Interviewer: An exposed leucine stands out on a loop of this target, an XkdW family protein from an unclassified Pseudomonas.

The target sequence is: MIYEAIAYLHPELMVLEDYEIRDSGNGPELVRWPEGVPFPSDSEQLAALFVVTRQRKLDEINRLYEGEFAAIKRQYPDAERESWPIQLREAELLLTNPQAATPFLDALLMARAFGENKVELADKVRAKNEAYAGLSAALTGKRHKLERQLVLAETLEQVQSVVW

The starting 66-residue minibinder is: QKISLNEFAKLGYPRLVAETGKIDPELERRLNEGILDDYELYGFLSTRDFSEDFKEEFKEFQRSRR

Modelled complex:
Amino acid sequence: MIYEAIAYLHPELMVLEDYEIRDSGNGPELVRWPEGVPFPSDSEQLAALFVVTRQRKLDEINRLYEGEFAAIKRQYPDAERESWPIQLREAELLLTNPQAATPFLDALLMARAFGENKVELADKVRAKNEAYAGLSAALTGKRHKLERQLVLAETLEQVQSVVW
Amino acid sequence: QKISLNEFAKLGYPRLVAETGKIDPELERRLNEGILDDYELYGFLSTRDFSEDFKEEFKEFQRSRR
């Protein structure tokens, strides 16, 4: 769009003060432009639109990526999620050493009082971590793939074709 | 008082609809979700058939943020 190109190429100009574009339903039309400033050529406008649109796609992809995680994070308080690495470390130690010291799991088991044993609790800890890690890796890989497509894109059409 | 560009644009949309009778449901959704970038927001505020009163408000909004 002509406005987006102008705003990118001339960030020093204030719309409505220094220049004016109107769209009354017949498409955008330049109404007023400041003296002494060269008006951007069609090729300069297209180049500006490419840059702006690519950045918009990058921001959209990141926003949708974060949105996927927000749904997951709502299930667990921050303090609980912060404890997951120590839970996993202790749970994994039990796989190789049944006698490993697991003070966090011991306290967690006692406080939960679910009637489970420590092996069952450790299995649950590892299963939860595996599920989260798998989902996180898939989402992160998808974001990296789409970002690479945007970095390698050479045309506005190629940029516009990238979708989450 | 300092409101965001997106909040200013959200105030403008119902005024534009009242003045022109033209709705844009996708734009309205994106305004409400806060997913328009600054280029899109300024483009909306500057190119549509807003009243002269609103255009003066928008110029003043821009001046207050410089």
């Amino acid at each position: 769009m002509i406005y987006e190109a102008i705003a990118y190429l001339h960030p020093e100009l204030m719309v409505l003060e220094d220049y004016e574009i109107r769209d009354s339903g017949n498409g955008p039309e330049l109404v007023r432009w400041p003296e002494g400033v060269p008006f951007p050529s069609d090729s300069e406008q297209l180049a500006a639109l490419f840059v702006v649109t690519r950045q918009r796609k990058l921001d959209e992809i990141n926003r949708l990526y974060e949105g996927e995680f927000a749904a997951i994070k709502r299930q667990y308080p921050d303090a609980e999620r912060e404890s997951w690495p120590i839970q996993l470390r202790e749970a994994e130690l039990l796989l190789t050493n049944p006698q490993a010291a697991t003070p966090f799991l011991d306290a967690l088991l006692m406080a939960r009082a679910f009637g489970e044993n420590k092996v069952e609790l450790a299995d649950k800890v590892r299963a939860k971590n595996e599920a989260y890690a798998g989902l996180s890796a898939a989402l992160t890989g998808k974001r990296h793939k789409l970002e690479r497509q945007l970095v390698l894109a050479e045309t506005l059409e190629q940029v516009q074709s990238v979708v989450w | 008082q300092k409101i965001s560009l997106n909040e200013f644009a959200k105030l403008g949309y119902p005024r534009l609809v009242a003045e022109t009778g033209k709705i844009d449901p996708e734009l309205e959704r994106r305004l409400n979700e806060g997913i328009l970038d600054d280029y899109e927001l300024y483009g909306f505020l500057s190119t549509r058939d807003f009243s002269e009163d609103f255009k003066e408000e928008f110029k003043e909004f821009q001046r207050s943020r410089r």

How do they meet?

Designer: That leucine, L16, and its neighbor V15 lie against the binder's third and fourth helices. The third also reaches the target's helices, around Y3 and R56. All structures and outcomes here are computed, not measured.

Interviewer: What does E40R do in the binder's third helix?

Designer: It is expected to hurt. E40 forms a salt bridge with target R56, and the variant has no reliable placement. Arginine probably turns that attraction into repulsion.

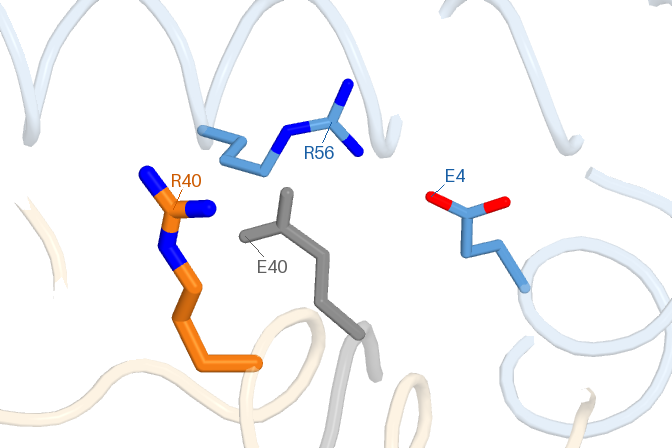
E40R near target E4 and R56, with the old side chain gray, the new one orange and target residues blue. Only one of the repeated predictions is pictured each time, with dashes for its possible hydrogen bonds; a bond that most other predictions lack is treated as absent in the text.

Interviewer: And T47W, in the same helix?

Designer: It is predicted to destabilize the complex greatly. T47 rests against target I21 and shares a backbone hydrogen bond with D23. No clear binding mode remains, suggesting tryptophan is too bulky where the backbones meet.

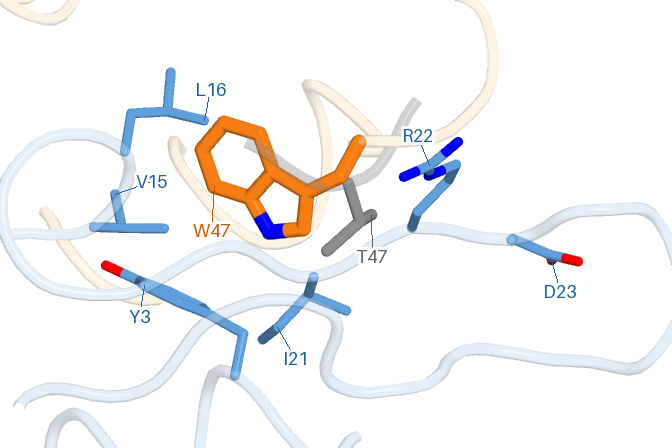
T47W beside target I21, R22 and D23.

Interviewer: What about R66G at the binder's tail?

Designer: It scores about level with the start, so R66 stays. Arginine touches target M14 and hydrogen-bonds to the backbone of E12. Glycine makes no lasting contact, at no apparent cost here.

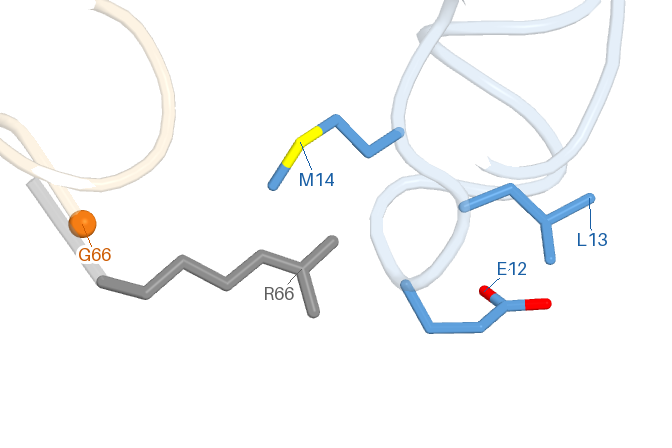
R66G with target E12, L13 and M14.

Interviewer: S46G/F58A changes both the third and fourth helices. What follows?

Designer: This variant is expected to be a much weaker binder. Both original residues cover target V15 and L16, and docking becomes uncertain without them. Lost hydrophobic contact or a helix loosened by glycine could be responsible; the effects aren't separated.

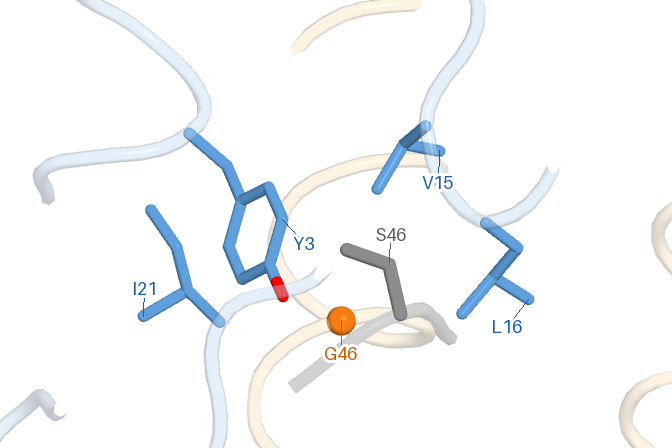
S46G near target V15 and L16.

Interviewer: How does D49E/K55H fare?

Designer: It scores far below the start, with no dependable pose. Binder D49, in a loop, only grazes target R22 and S24. K55, in the fourth helix, lies against target L16, near the like-charged R22. Either replacement could account for the drop.

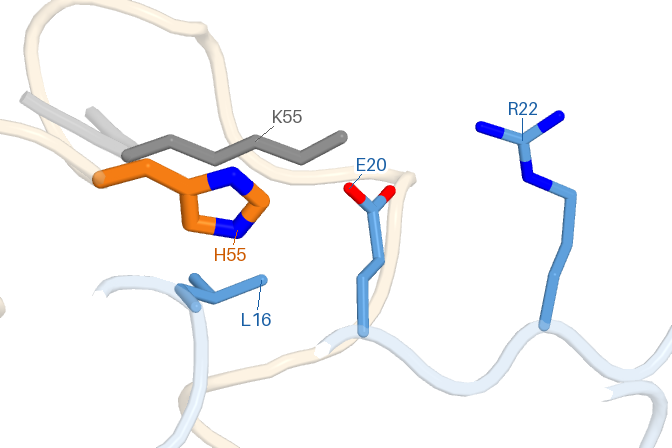
K55H with target L16, E20 and R22.

Interviewer: And Q62K, further along the fourth helix?

Designer: It is expected to hurt badly. Glutamine contacts target M14 and hydrogen-bonds to the backbone of V15. The variant cannot be placed confidently, perhaps because lysine's charged tip substitutes poorly for a neutral amide.

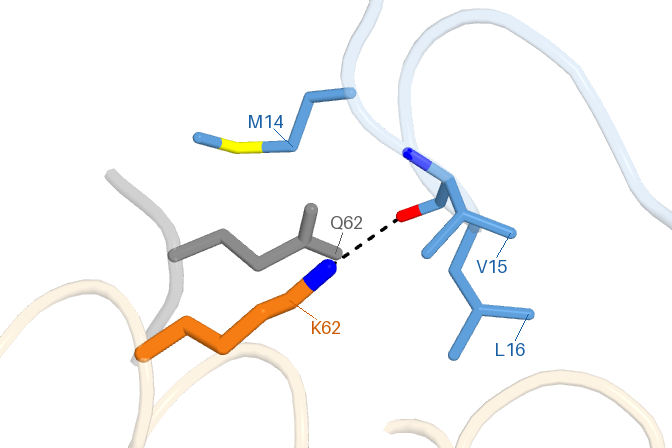
Q62K beside target M14, V15 and L16.

Interviewer: What happens with the aromatic pair K55W/K59Y?

Designer: It is predicted to destabilize the complex severely. Both lysines lean on target L16, presumably through their hydrocarbon stems. The rings yield no settled arrangement and may fit poorly, though neither can be blamed alone.

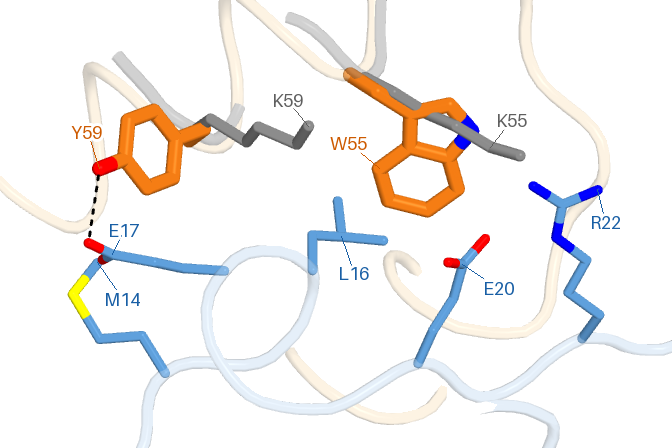
K55W/K59Y around target L16, E17 and E20.

Interviewer: And Y39F, early in the third helix?

Designer: It scores below the start. Y39 nestles among target E4, A7, Y8 and V52, while phenylalanine leaves the pose uncertain. Only the hydroxyl is removed, so it seems to matter, although the contacts don't show why.

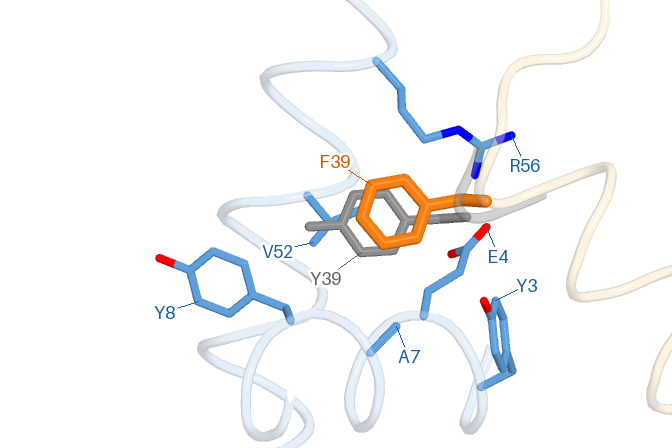
Y39F among target E4, A7, Y8 and V52.

Interviewer: What does G43E do, a turn further on?

Designer: It is expected to help, and becomes the running best. Glycine hardly reaches target Y3, while glutamate sits near the like-charged target E4, so contacts don't explain the gain. Replacing a flexible glycine may steady the helix.

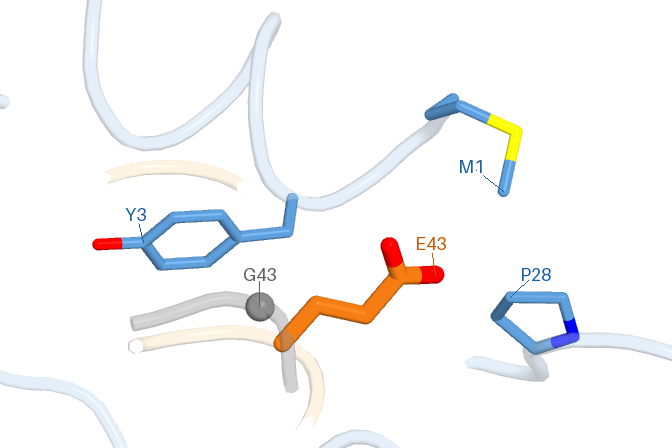
G43E near target M1, Y3 and P28.

Interviewer: On that background, what about I35V in a binder loop?

Designer: It scores about the same and isn't kept. Valine touches the target's R63, where isoleucine has no steady contact in the running best, but that appears to add little.

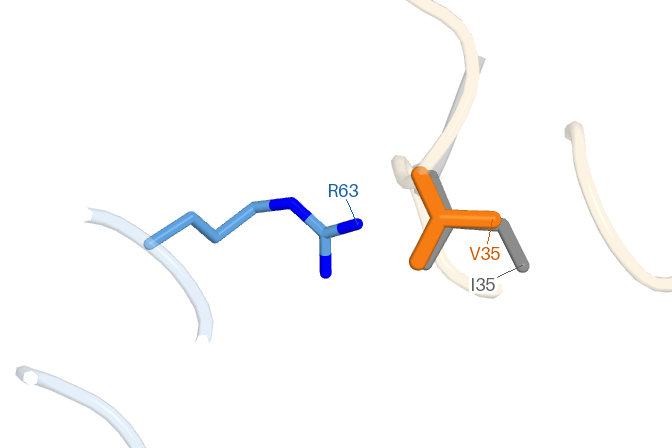
I35V beside target R63.

Interviewer: And N32D/S46A?

Designer: The pair is predicted to stabilize the complex, and both replacements carry forward. Position 32, in the second helix, has no steady target contact before or after. A46 keeps serine's contact with target V15 but not L16, and binder D37 now nestles against target R56. Alanine's preference for helices may contribute, but neither replacement is isolated.

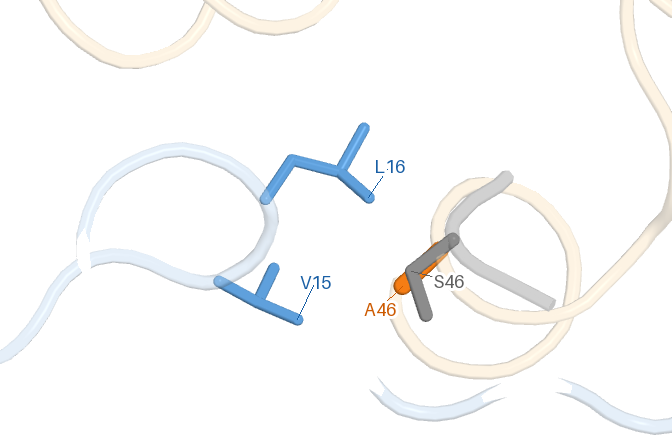
S46A with target V15 and L16.

Interviewer: Back at the tail, how does R66S do?

Designer: It scores below the running best. Serine loses the hydrogen bond to target E12's backbone and only brushes M14. Glycine gives up those contacts harmlessly in the starting design, so their loss isn't a full explanation; the background may matter.

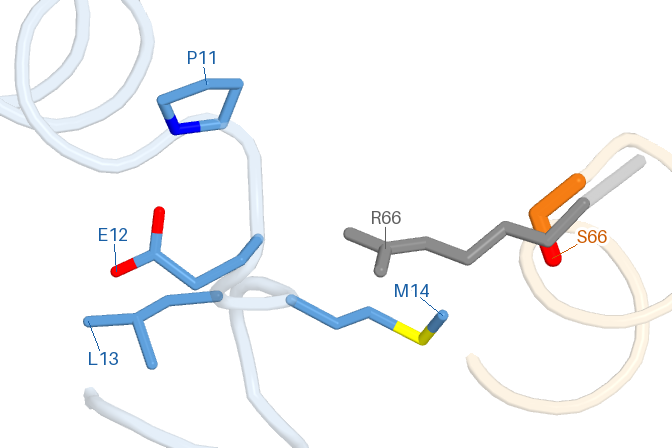
R66S near target E12 and M14.

Interviewer: What about R63L in the binder's fourth helix?

Designer: That variant is expected to be a far weaker binder. Leucine still touches target M14 but cannot make arginine's salt bridge with E17, and binder R66 loses its hydrogen bond to target E12. Hydrophobic contact alone seems insufficient here.

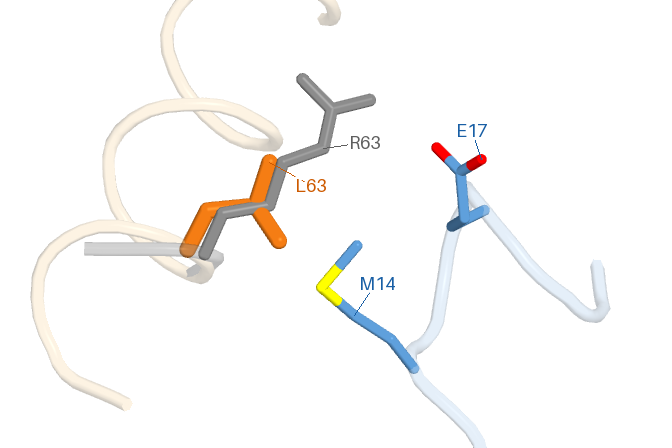
R63L beside target M14 and E17.

Interviewer: And Y39I?

Designer: It is expected to hurt greatly. In the running best, tyrosine contacts target Y3, E4, V52 and R56; isoleucine keeps only E4 and R56. Binder D37's packing against R56 and R66's hydrogen bond also go, and a new salt bridge from binder K55 to target E20 doesn't compensate. A short, branched side chain probably cannot span this patch.

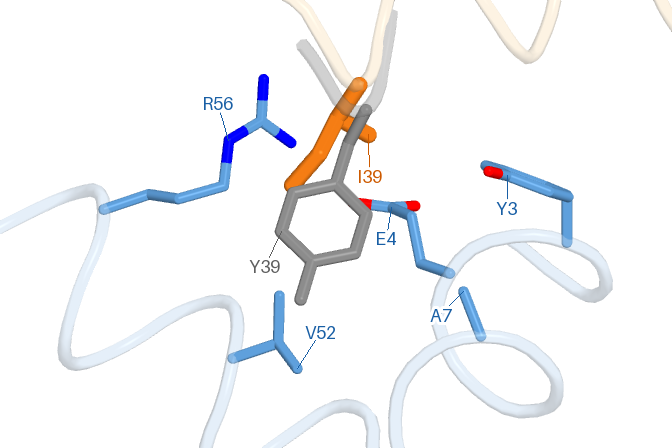
Y39I among target Y3, E4, V52 and R56.

Interviewer: What does the charge reversal K55E do?

Designer: It scores far below the running best. Lysine lies against target L16, whereas glutamate gives no trustworthy pose. Nearby target R22 might seem to invite an acid, but E20 is also close. Repulsion there, or losing lysine's long stem, could explain it.

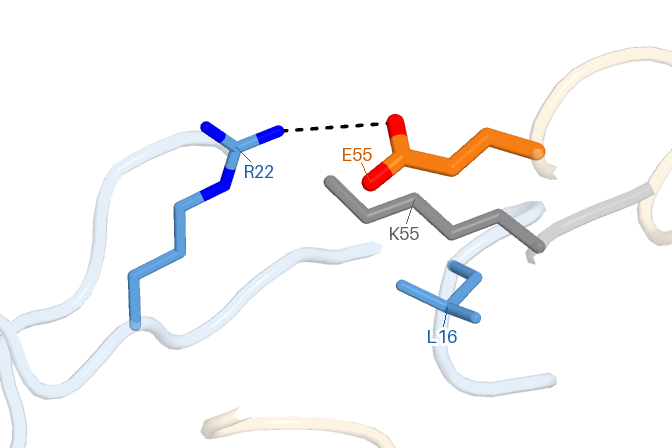
K55E with target L16 and R22.

Interviewer: How about T47S?

Designer: It is predicted to destabilize the complex. Serine retains the contact with target I21 and the backbone bond to D23, and adds R22. Binder E43 and K59 also gain contacts, with target P28 and E17 respectively. None of that explains the decline, though threonine's methyl may give a snugger fit.

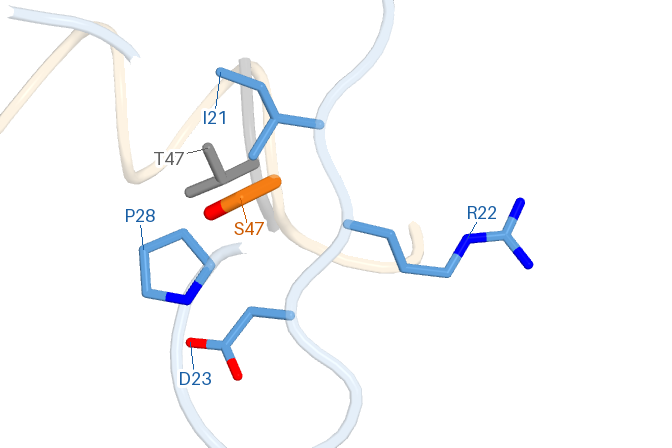
T47S beside target I21, R22 and D23.

Interviewer: And E43Y?

Designer: This variant is expected to be a stronger binder and becomes the running best. The like-charge pairing with target E4 disappears. Tyrosine lies against target Y3, D23 and P28 and hydrogen-bonds to D23, while binder Y39 gains contact with target A7. A ring with a polar tip seems well suited to this mixed surface.

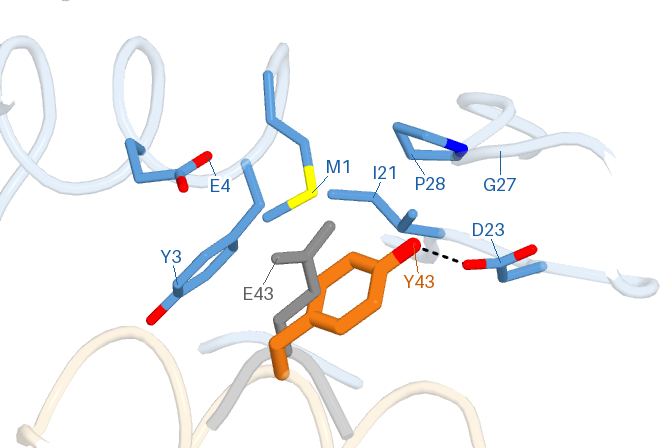
E43Y among target Y3, E4, D23 and P28.

Interviewer: What does Y39R do?

Designer: It is predicted to destabilize the complex sharply. Arginine gains a salt bridge with target E4 but loses Y3, A7 and V52, and brings positive charge beside target R56. Binder E40's salt bridge and D37's packing with R56 vanish, as does I35's contact with target R63. The new charge pair apparently cannot repay that disruption.

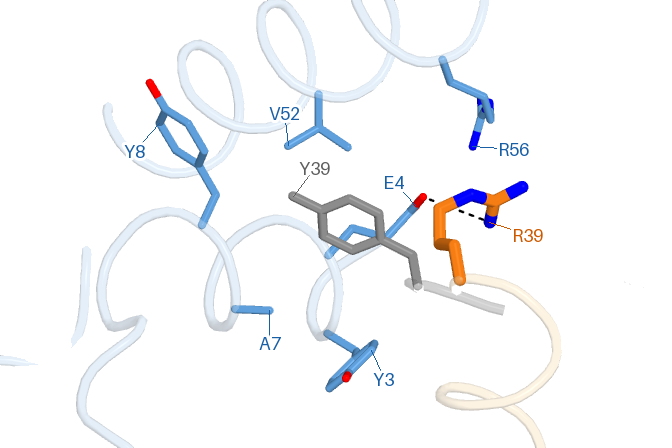
Y39R near target E4, V52 and R56.

Interviewer: Which design comes out best overall?

Designer: The one carrying N32D/G43Y/S46A, which scores far above the start and has a confidently predicted interface.

Its sequence is: QKISLNEFAKLGYPRLVAETGKIDPELERRLDEGILDDYELYYFLATRDFSEDFKEEFKEFQRSRR

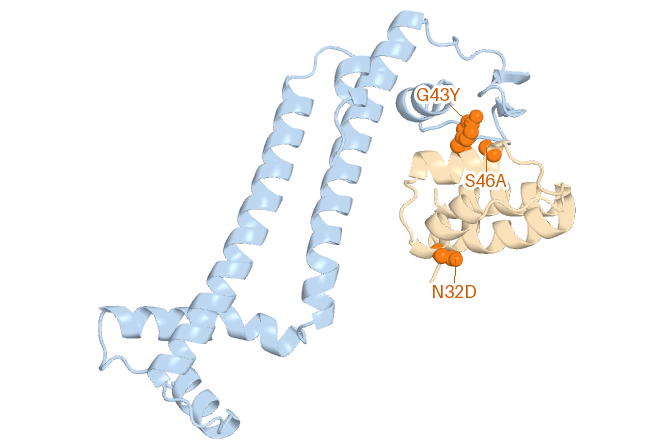
The whole final complex, with the target pale blue, the binder pale orange and the N32D/G43Y/S46A side chains as orange spheres.

Interviewer: So what does this target want from a binder?

Designer: The predictions favor tyrosines at binder positions 39 and 43, the first against the target's helices and the second reaching its Y3, D23 and P28. They favor acidic D37 and E40 facing target R56, and threonine at 47 beside the strand residue I21. A small alanine at 46 does well together with D32.

Along the target's loop, they favor keeping binder F58 and the lysines K55 and K59 around target L16, the amide of binder Q62 at target V15's backbone, and binder R63 paired with target E17. Binder R66 is worth retaining, on mixed evidence, while position 35 accepts isoleucine or valine.

They argue against reversing the charge at binder position 40 or 55, putting tryptophan or serine at 47, introducing lysine at 62 or leucine at 63, trimming 46 and 58 together, or placing rings at both 55 and 59. At 39, even phenylalanine is predicted to fall short of tyrosine.